Mutations in a minibinder against a bacterial Tyr recombinase domain-containing protein

The target is a bacterial Tyr recombinase domain-containing protein.

Target sequence: MDKRKYLTPYEVSKLLCGADKSRNPERNYCMILMAYRHGFRISELLSIKLSDIDMNARVIFINRLKNGFSVAHPCSEDEYDMLQKWLNIRRLIPESAFTNNVFISSSGRKISRTQAWKIIKKCGEIGGLSLHVHPHMLRHSCGYYLAGRGTDTRLIQDYLGHRNIRHTVLYTQSNFKRFEKLWTDDIMEIK

Starting binder sequence: MTILQLTKAIIYDSNNVKFATEKLEEVEASEYGNPDRIASLKRRIKTLIKEIKKLAEALEKKL

Modelled complex:
């Protein structure tokens, strides 16, 4: 069978349902949602600091690892609500006072790449997904979603922190829906 | 809240002031410092300080 590299929005919702039923549901839900909405690479997600988040302005300052520039992304209300729920739980972990990392284990340590892979895989299993889910699929899913909405290729590039346009072009090439709105004007309505 | 709970909350917020201050100094020293990020960090620090003041007042009343 095909080795699909992304999830549909429905499949992401099932993954999030799996997170809700997992051990540490607030953290895992927030990790998955943020990785999807912002297109984080796994190392970027795990490196998010409390000081990178402005809860009042609902903005996350993202440091894309490749070029070192930070970019500001808005957070949606549902994302902000889940982040707040996780931060309230995080505050109860005794060692949380001594780390700026947003995503920590129940012992207060930064979550490793290996552990994040295991968490996301397990959430996919709990959510009943038939394909194996791994973290970079969420970033691809973000790209495909934005492309499917007809988002400008350069804007997608900037949002995801791509300097290699090939990945962005790939998202747009496979999404026929981006053509559906090209001819929105009725030629007879222009008058 | 107990005296110990208030003390722990003050420590938590104080460490977060430290983290935000360290980031603010880093961003202000950067050649490409983002003014919006600087404003956001200053706002965060001010909010944490206000919360520390409230916690300190609550602690004092219990003594």
């Amino acid at each position: 069978m095909d080795k699909r590299k992304y999830l549909t929005p429905y499949e992401v919702s099932k993954l999030l349902c799996g997170a809700d039923k997992s051990r540490n549901p607030e953290r895992n839900y927030c990790m998955i949602l943020m990785a999807y909405r912002h297109g984080f690479r796994i190392s970027e997600l795990l490196s998010i600091k409390l000081s990178d988040i402005d809860m009042n302005a609902r903005v996350i300052f993202i440091n894309r690892l490749k070029n070192g520039f930070s970019v500001a992304h808005p957070c949606s209300e549902d994302e902000y609500d889940m982040l707040q729920k996780w931060l309230n739980i995080r505050r109860l972990i005794p060692e949380s006072a001594f780390t700026n990392n947003v995503f920590i284990s129940s012992s207060g340590r930064k979550i490793s790449r290996t552990q994040a892979w295991k968490i996301i895989k397990k959430c996919g299993e709990i959510g009943g997904l038939s394909l194996h889910v791994h973290p970079h699929m969420l970033r691809h899913s973000c790209g495909y979603y934005l492309a499917g909405r007809g988002t400008d290729t350069r804007l997608i590039q900037d949002y995801l922190g791509h300097r290699n346009i090939r990945h962005t072009v790939l998202y747009t090439q496979s999404n026929f829906k981006r053509f559906e709105k090209l001819w929105t004007d009725d030629i007879m309505e222009i008058k | 809240m107990t005296i110990l709970q208030l003390t722990k909350a003050i420590i938590y917020d104080s460490n977060n002031v430290k983290f935000a201050t360290e980031k603010l100094e880093e961003v202000e020293a950067s050649e490409y410092g983002n003014p919006d990020r600087i404003a956001s960090l200053k706002r965060r620090i001010k909010t944490l300080i206000k919360e520390i003041k409230k916690l300190a007042e609550a602690l004092e009343k219990k003594l």

The structures and the effect of every mutation are computed predictions, not measurements.

The first variant makes F19W in helix 1 of the binder, where the phenylalanine rests against target F98, T99 and N100. With this mutation, binding is predicted to improve over the starting design. The tryptophan meets the same residues, so the gain probably comes from a larger ring covering that patch more fully, even though binder L41 loses its packing against target S51. This variant becomes the reference, the design on which further mutations are made and judged.

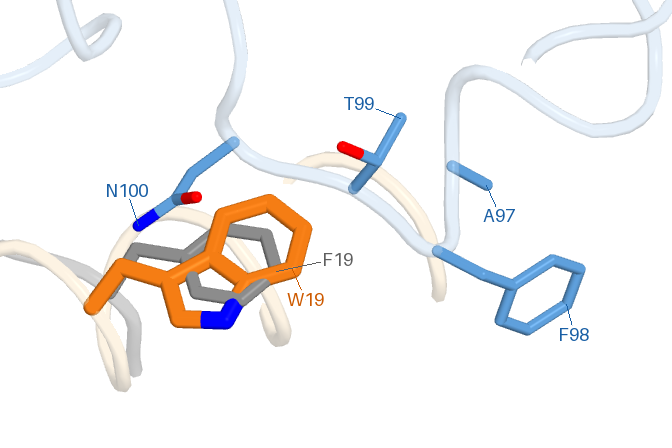
F19W, with the old side chain in gray, the new one in orange, and target A97, F98, T99 and N100 in blue. Each close-up shows one of several predicted models, with close polar atoms joined by dashes; the description keeps to bonds found in a majority of the models.

The next variant pairs W19F with R44Y, in helix 2, where the arginine lies against target L50. Predicted binding drops. F19 returns to its earlier contacts, and Y44 sits on target S51. Giving up the tryptophan likely explains some of the loss, though the tyrosine may add to it. The reference keeps W19 and R44.

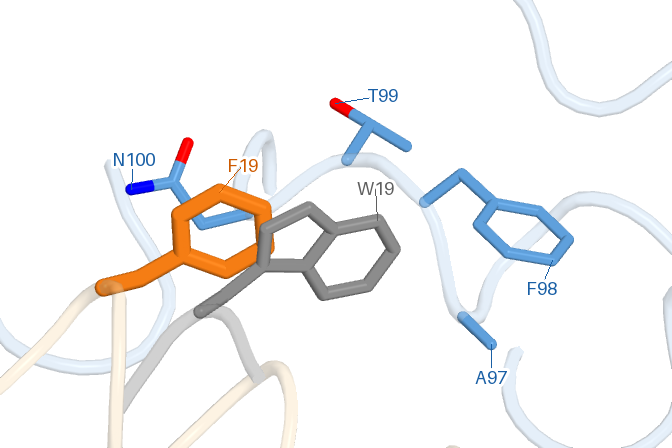
W19F beside target A97, F98, T99 and N100.

N15Y and R44P replace a helix 1 asparagine that hydrogen bonds to the backbone of target A97 and the arginine on target L50. For binding, the pair is predicted to be very harmful, and it is not kept. The binder cannot be placed reliably, so there are no new contacts to read. Proline may disrupt helix 2, and tyrosine may be too large to make the asparagine's hydrogen bond; either could be responsible.

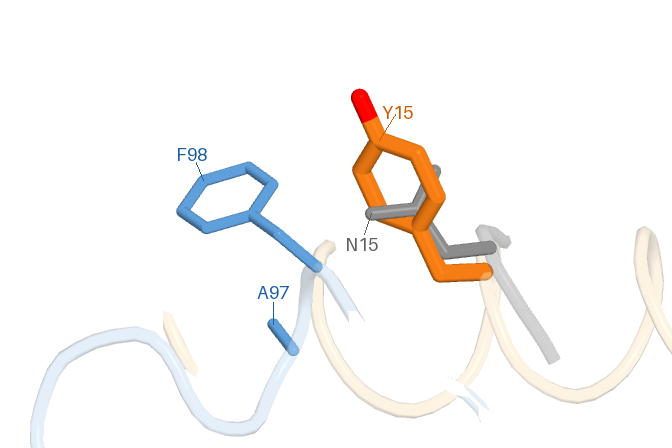
N15Y beside target A97 and F98.

W19S, on its own, puts a small polar side chain in place of the ring covering target F98, T99 and N100. It leaves the modelled hold on the target far looser than that of the reference, with no dependable binding orientation. I infer that a broad surface at position 19 anchors the interface, which fits the order of tryptophan, then phenylalanine, then serine. W19 stays.

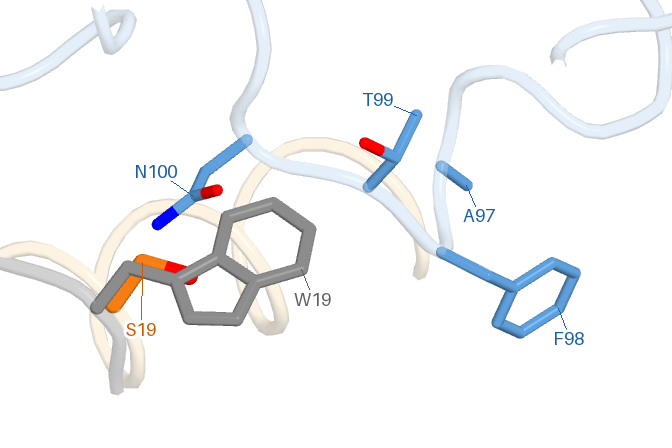
W19S beside target A97, F98, T99 and N100.

R37K changes a helix 2 arginine that forms a salt bridge with target D52 and leans on target F61. In terms of predicted binding, the variant is on par with the reference. Lysine keeps both interactions and adds a hydrogen bond to the backbone of target S51, with no evident benefit. One long, positive side chain seems to serve as well as the other, and the reference is unchanged.

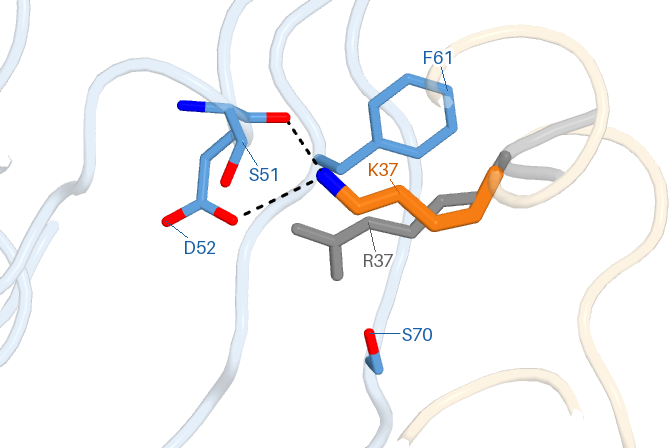
R37K among target S51, D52, F61 and S70.

Combining W19S with R37G removes both the ring on target F98, T99 and N100 and the arginine on target D52 and F61. The computed affinity is far lower than that of the reference, and the binder's position is uncertain. W19S already produces a large loss alone, so we learn little about glycine at position 37. Neither mutation is carried forward.

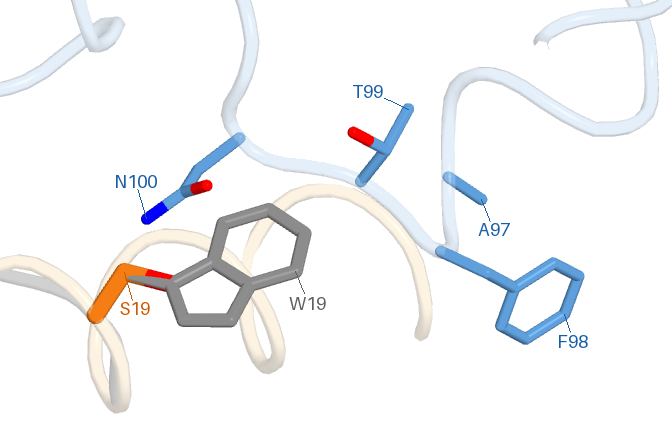
W19S near target A97, F98, T99 and N100, with the variant laid onto the reference pose.

R43Y and R44E alter neighbouring arginines in helix 2, the first salt-bridged to target D54 and the second lying on target L50. With both made, binding is expected to be severely compromised. Y43 now contacts target N56, while E44 only grazes target S51. The pair breaks a salt bridge and makes the binder more negative near the acidic D52 and D54 of the target, a plausible cause that cannot be divided between the two mutations. The reference stands.

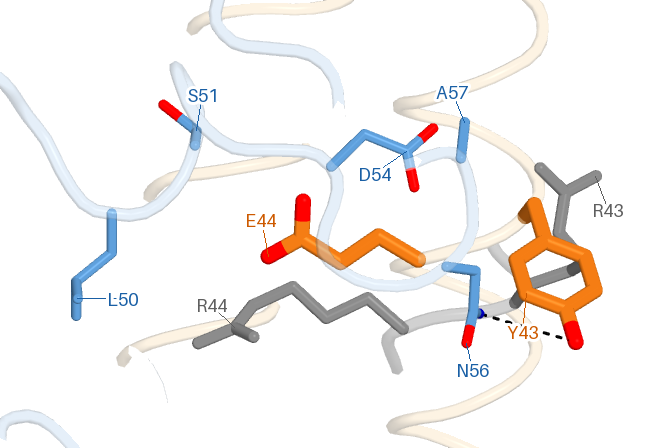
R43Y and R44E near target L50, S51, D54, N56 and A57.

R37Q and R44Q put glutamines in place of the arginine on target D52 and F61 and the arginine on target L50. Predicted binding rises. Q37 gives up the salt bridge, stays on F61 and hydrogen bonds to target S70, while Q44 lies against target S51 and hydrogen bonds to its backbone. Elsewhere, binder N34 gains a hydrogen bond to the backbone of target S70, and binder D36 comes against F61. The shorter, neutral amides may let helix 2 seat better, though neither can be credited separately. Both enter the reference, alongside W19.

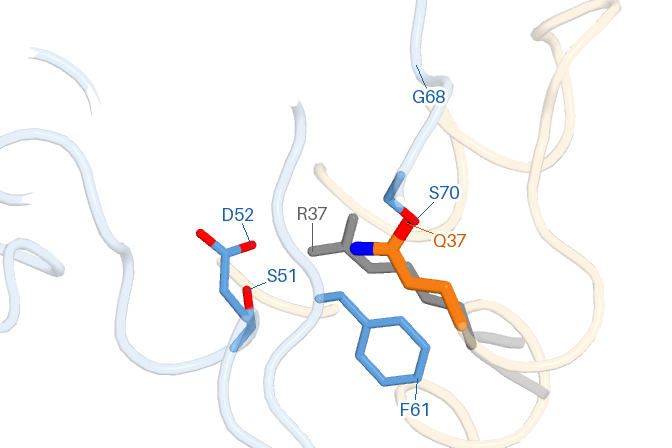
R37Q among target S51, D52, F61, G68 and S70.

D36M and R43Q change the aspartate now touching target F61 and the arginine paired with target D54. They leave the predicted hold tighter than that of the reference. M36 reaches across target F61, A72 and F176, whereas Q43 makes no consistent contact. Methionine should suit this nonpolar patch better than a carboxylate, which is costly to take out of water. That is the likelier explanation, but the mutations are not tested apart. This variant becomes the reference.

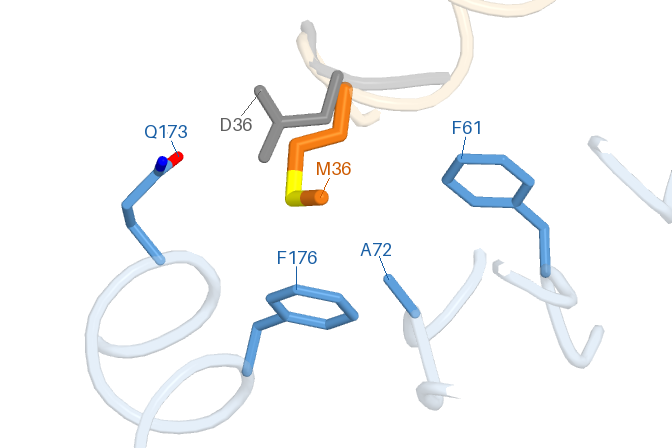
D36M beside target F61, A72, Q173 and F176, with the previous binder laid onto the new pose.

M36Y and Q44L replace the methionine on target F61, A72 and F176 and the glutamine bonded to the backbone of target S51. In predicted binding, this variant is far inferior to the reference and is set aside. No trustworthy arrangement of the complex emerges. Tyrosine may be too bulky and rigid for the patch, and a leucine side chain cannot hydrogen bond, so both could contribute.

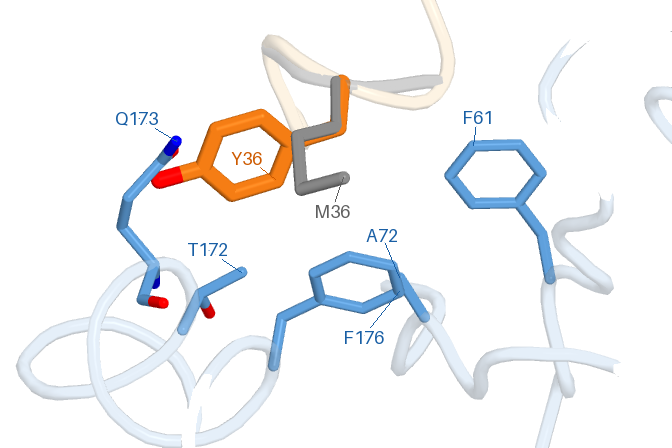
M36Y near target F61, A72, T172, Q173 and F176, with the variant laid onto the reference pose.

A20S adds a hydroxyl to a helix 1 alanine that just brushes target S51. The computed affinity is similar to that of the reference. Serine makes the same marginal contact, suggesting that the position is too peripheral for so small a change to matter. The reference retains A20.

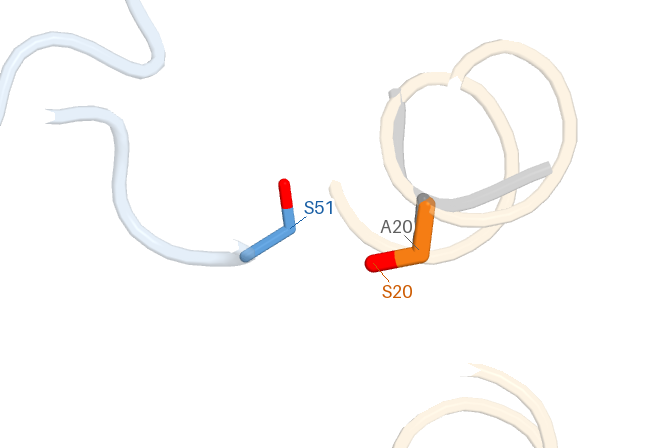
A20S beside target S51.

L41E introduces a charge in helix 2, where the leucine has only a glancing contact with target S51. With this mutation, binding is expected to be essentially untouched. E41 settles against S51 but lies near the like charge of target D52. Meanwhile binder K23 forms a salt bridge with D52, binder W19 reaches target L50, and binder M36 reaches target T172. These gains may offset the repulsion. The mutation is not adopted.

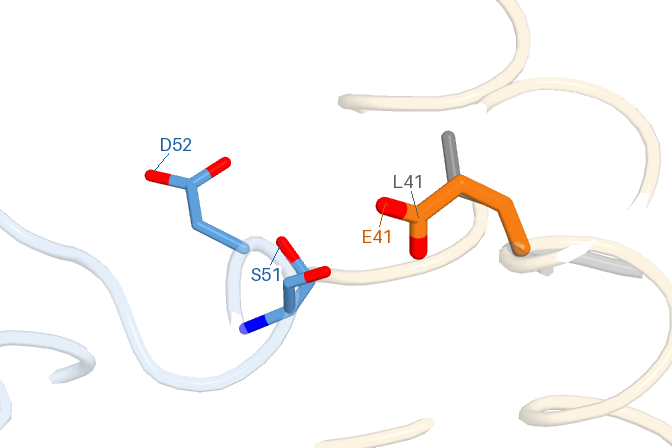
L41E beside target S51 and D52.

M36I and Q44K change the methionine spanning target F61, A72 and F176 and the glutamine on target S51. Predicted binding falls. I36 keeps F61 and F176 but loses A72, and K44 hydrogen bonds to the backbone of target L50 and I53. Elsewhere, binder W19 picks up target L50, binder K23 and L41 meet target S51, and binder Y12 loses target S96. The shorter, branched isoleucine may fit less well, but these mixed changes do not settle the cause. The reference stays as it is.

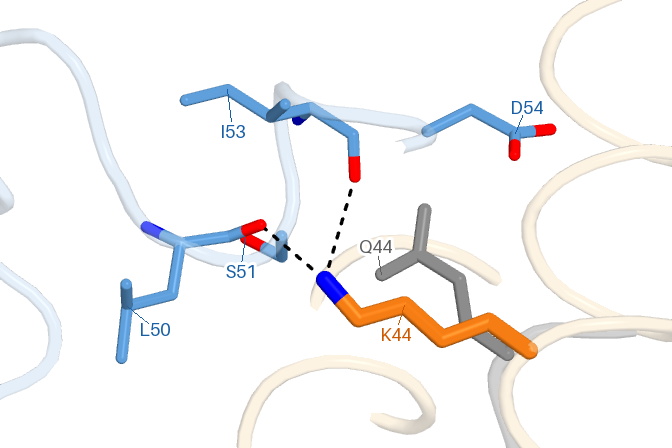
Q44K among target L50, S51, I53 and D54.

M36F alone places an aromatic ring where methionine touches target F61, A72 and F176. For binding, it is predicted to be harmful. F36 retains F61 and touches target S174, but loses A72 and F176. Being hydrophobic is apparently not enough: a flexible, unbranched chain probably follows this surface better than a ring does. M36 is retained.

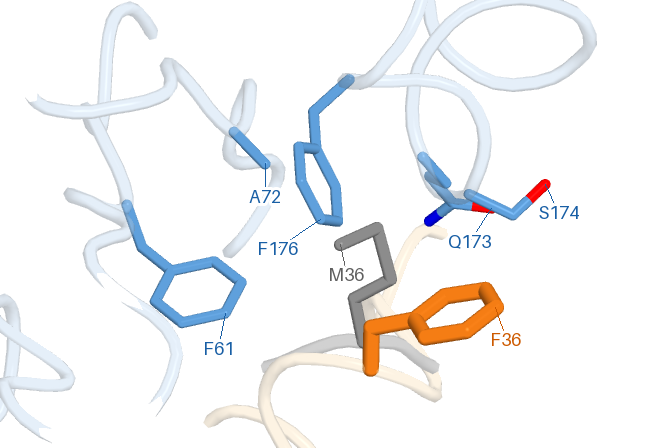
M36F among target F61, A72, Q173, S174 and F176.

Q44Y replaces the glutamine that lies on target S51 and hydrogen bonds to its backbone. It leaves the modelled hold looser than that of the reference. Y44 still touches S51, and binder L41 now rests there too, but the hydrogen bond is gone. Packing alone seems a poor substitute for a well-placed amide, and Q44 stays.

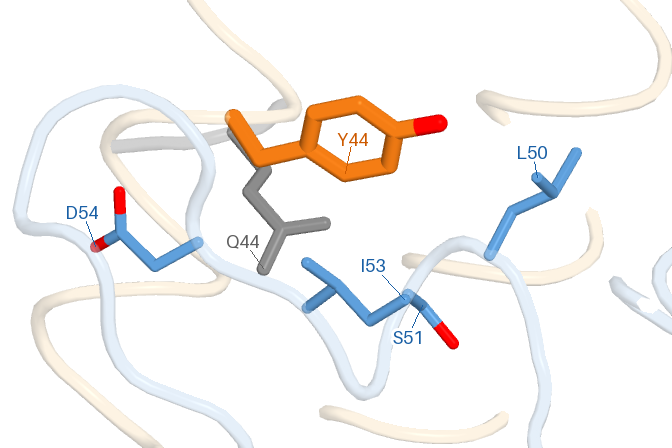
Q44Y among target L50, S51, I53 and D54.

The best design overall carries F19W, D36M, R37Q, R43Q and R44Q. It is predicted to bind far better than the starting design, and its interface is modelled with confidence.

Final binder sequence: MTILQLTKAIIYDSNNVKWATEKLEEVEASEYGNPMQIASLKQQIKTLIKEIKKLAEALEKKL

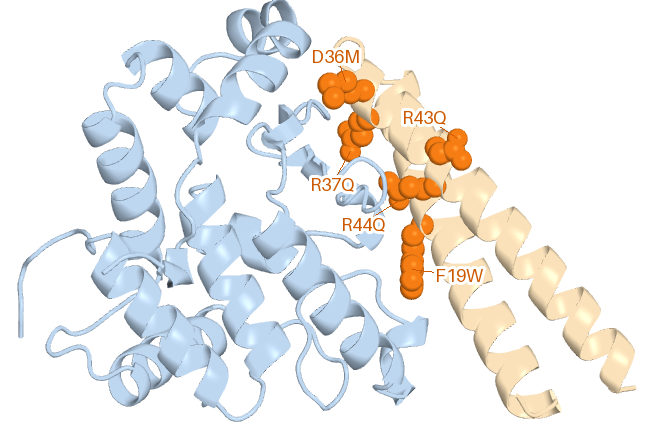
The whole final complex, with the target in pale blue, the binder in pale orange, and side chains that differ from the start as orange spheres.

Against this target, the predictions favor two nonpolar anchors of different shapes. Binder position 19 wants a large aromatic side chain over target F98, T99 and N100, with tryptophan the best of those tried. Position 36 wants a flexible hydrophobic one, methionine, across target F61, A72 and F176. Glutamines at 37 and 44 are favored as a pair, hydrogen bonding to target S70 and the backbone of target S51. The best design does without salt bridges from positions 37 and 43, and positions 20 and 41 tolerate the substitutions tried.

The remaining contacts are seen in the model but not tested individually. Binder Y12 hydrogen bonds to target R90 and lies on target R91, S96 and A97, while binder D13 pairs with R91. Binder N15, S30 and N34 hydrogen bond to the target backbone at A97, N67 and S70, respectively. Binder Y32 covers target F69, I165 and V169, and binder S40 hydrogen bonds to target D54.

The predictions argue against a small residue at binder position 19 and against aromatic rings at 36 or 44. With less certainty, because these appear only in combinations, they also disfavor tyrosine at 15 or 43, isoleucine at 36, and proline, glutamate, leucine or lysine at 44.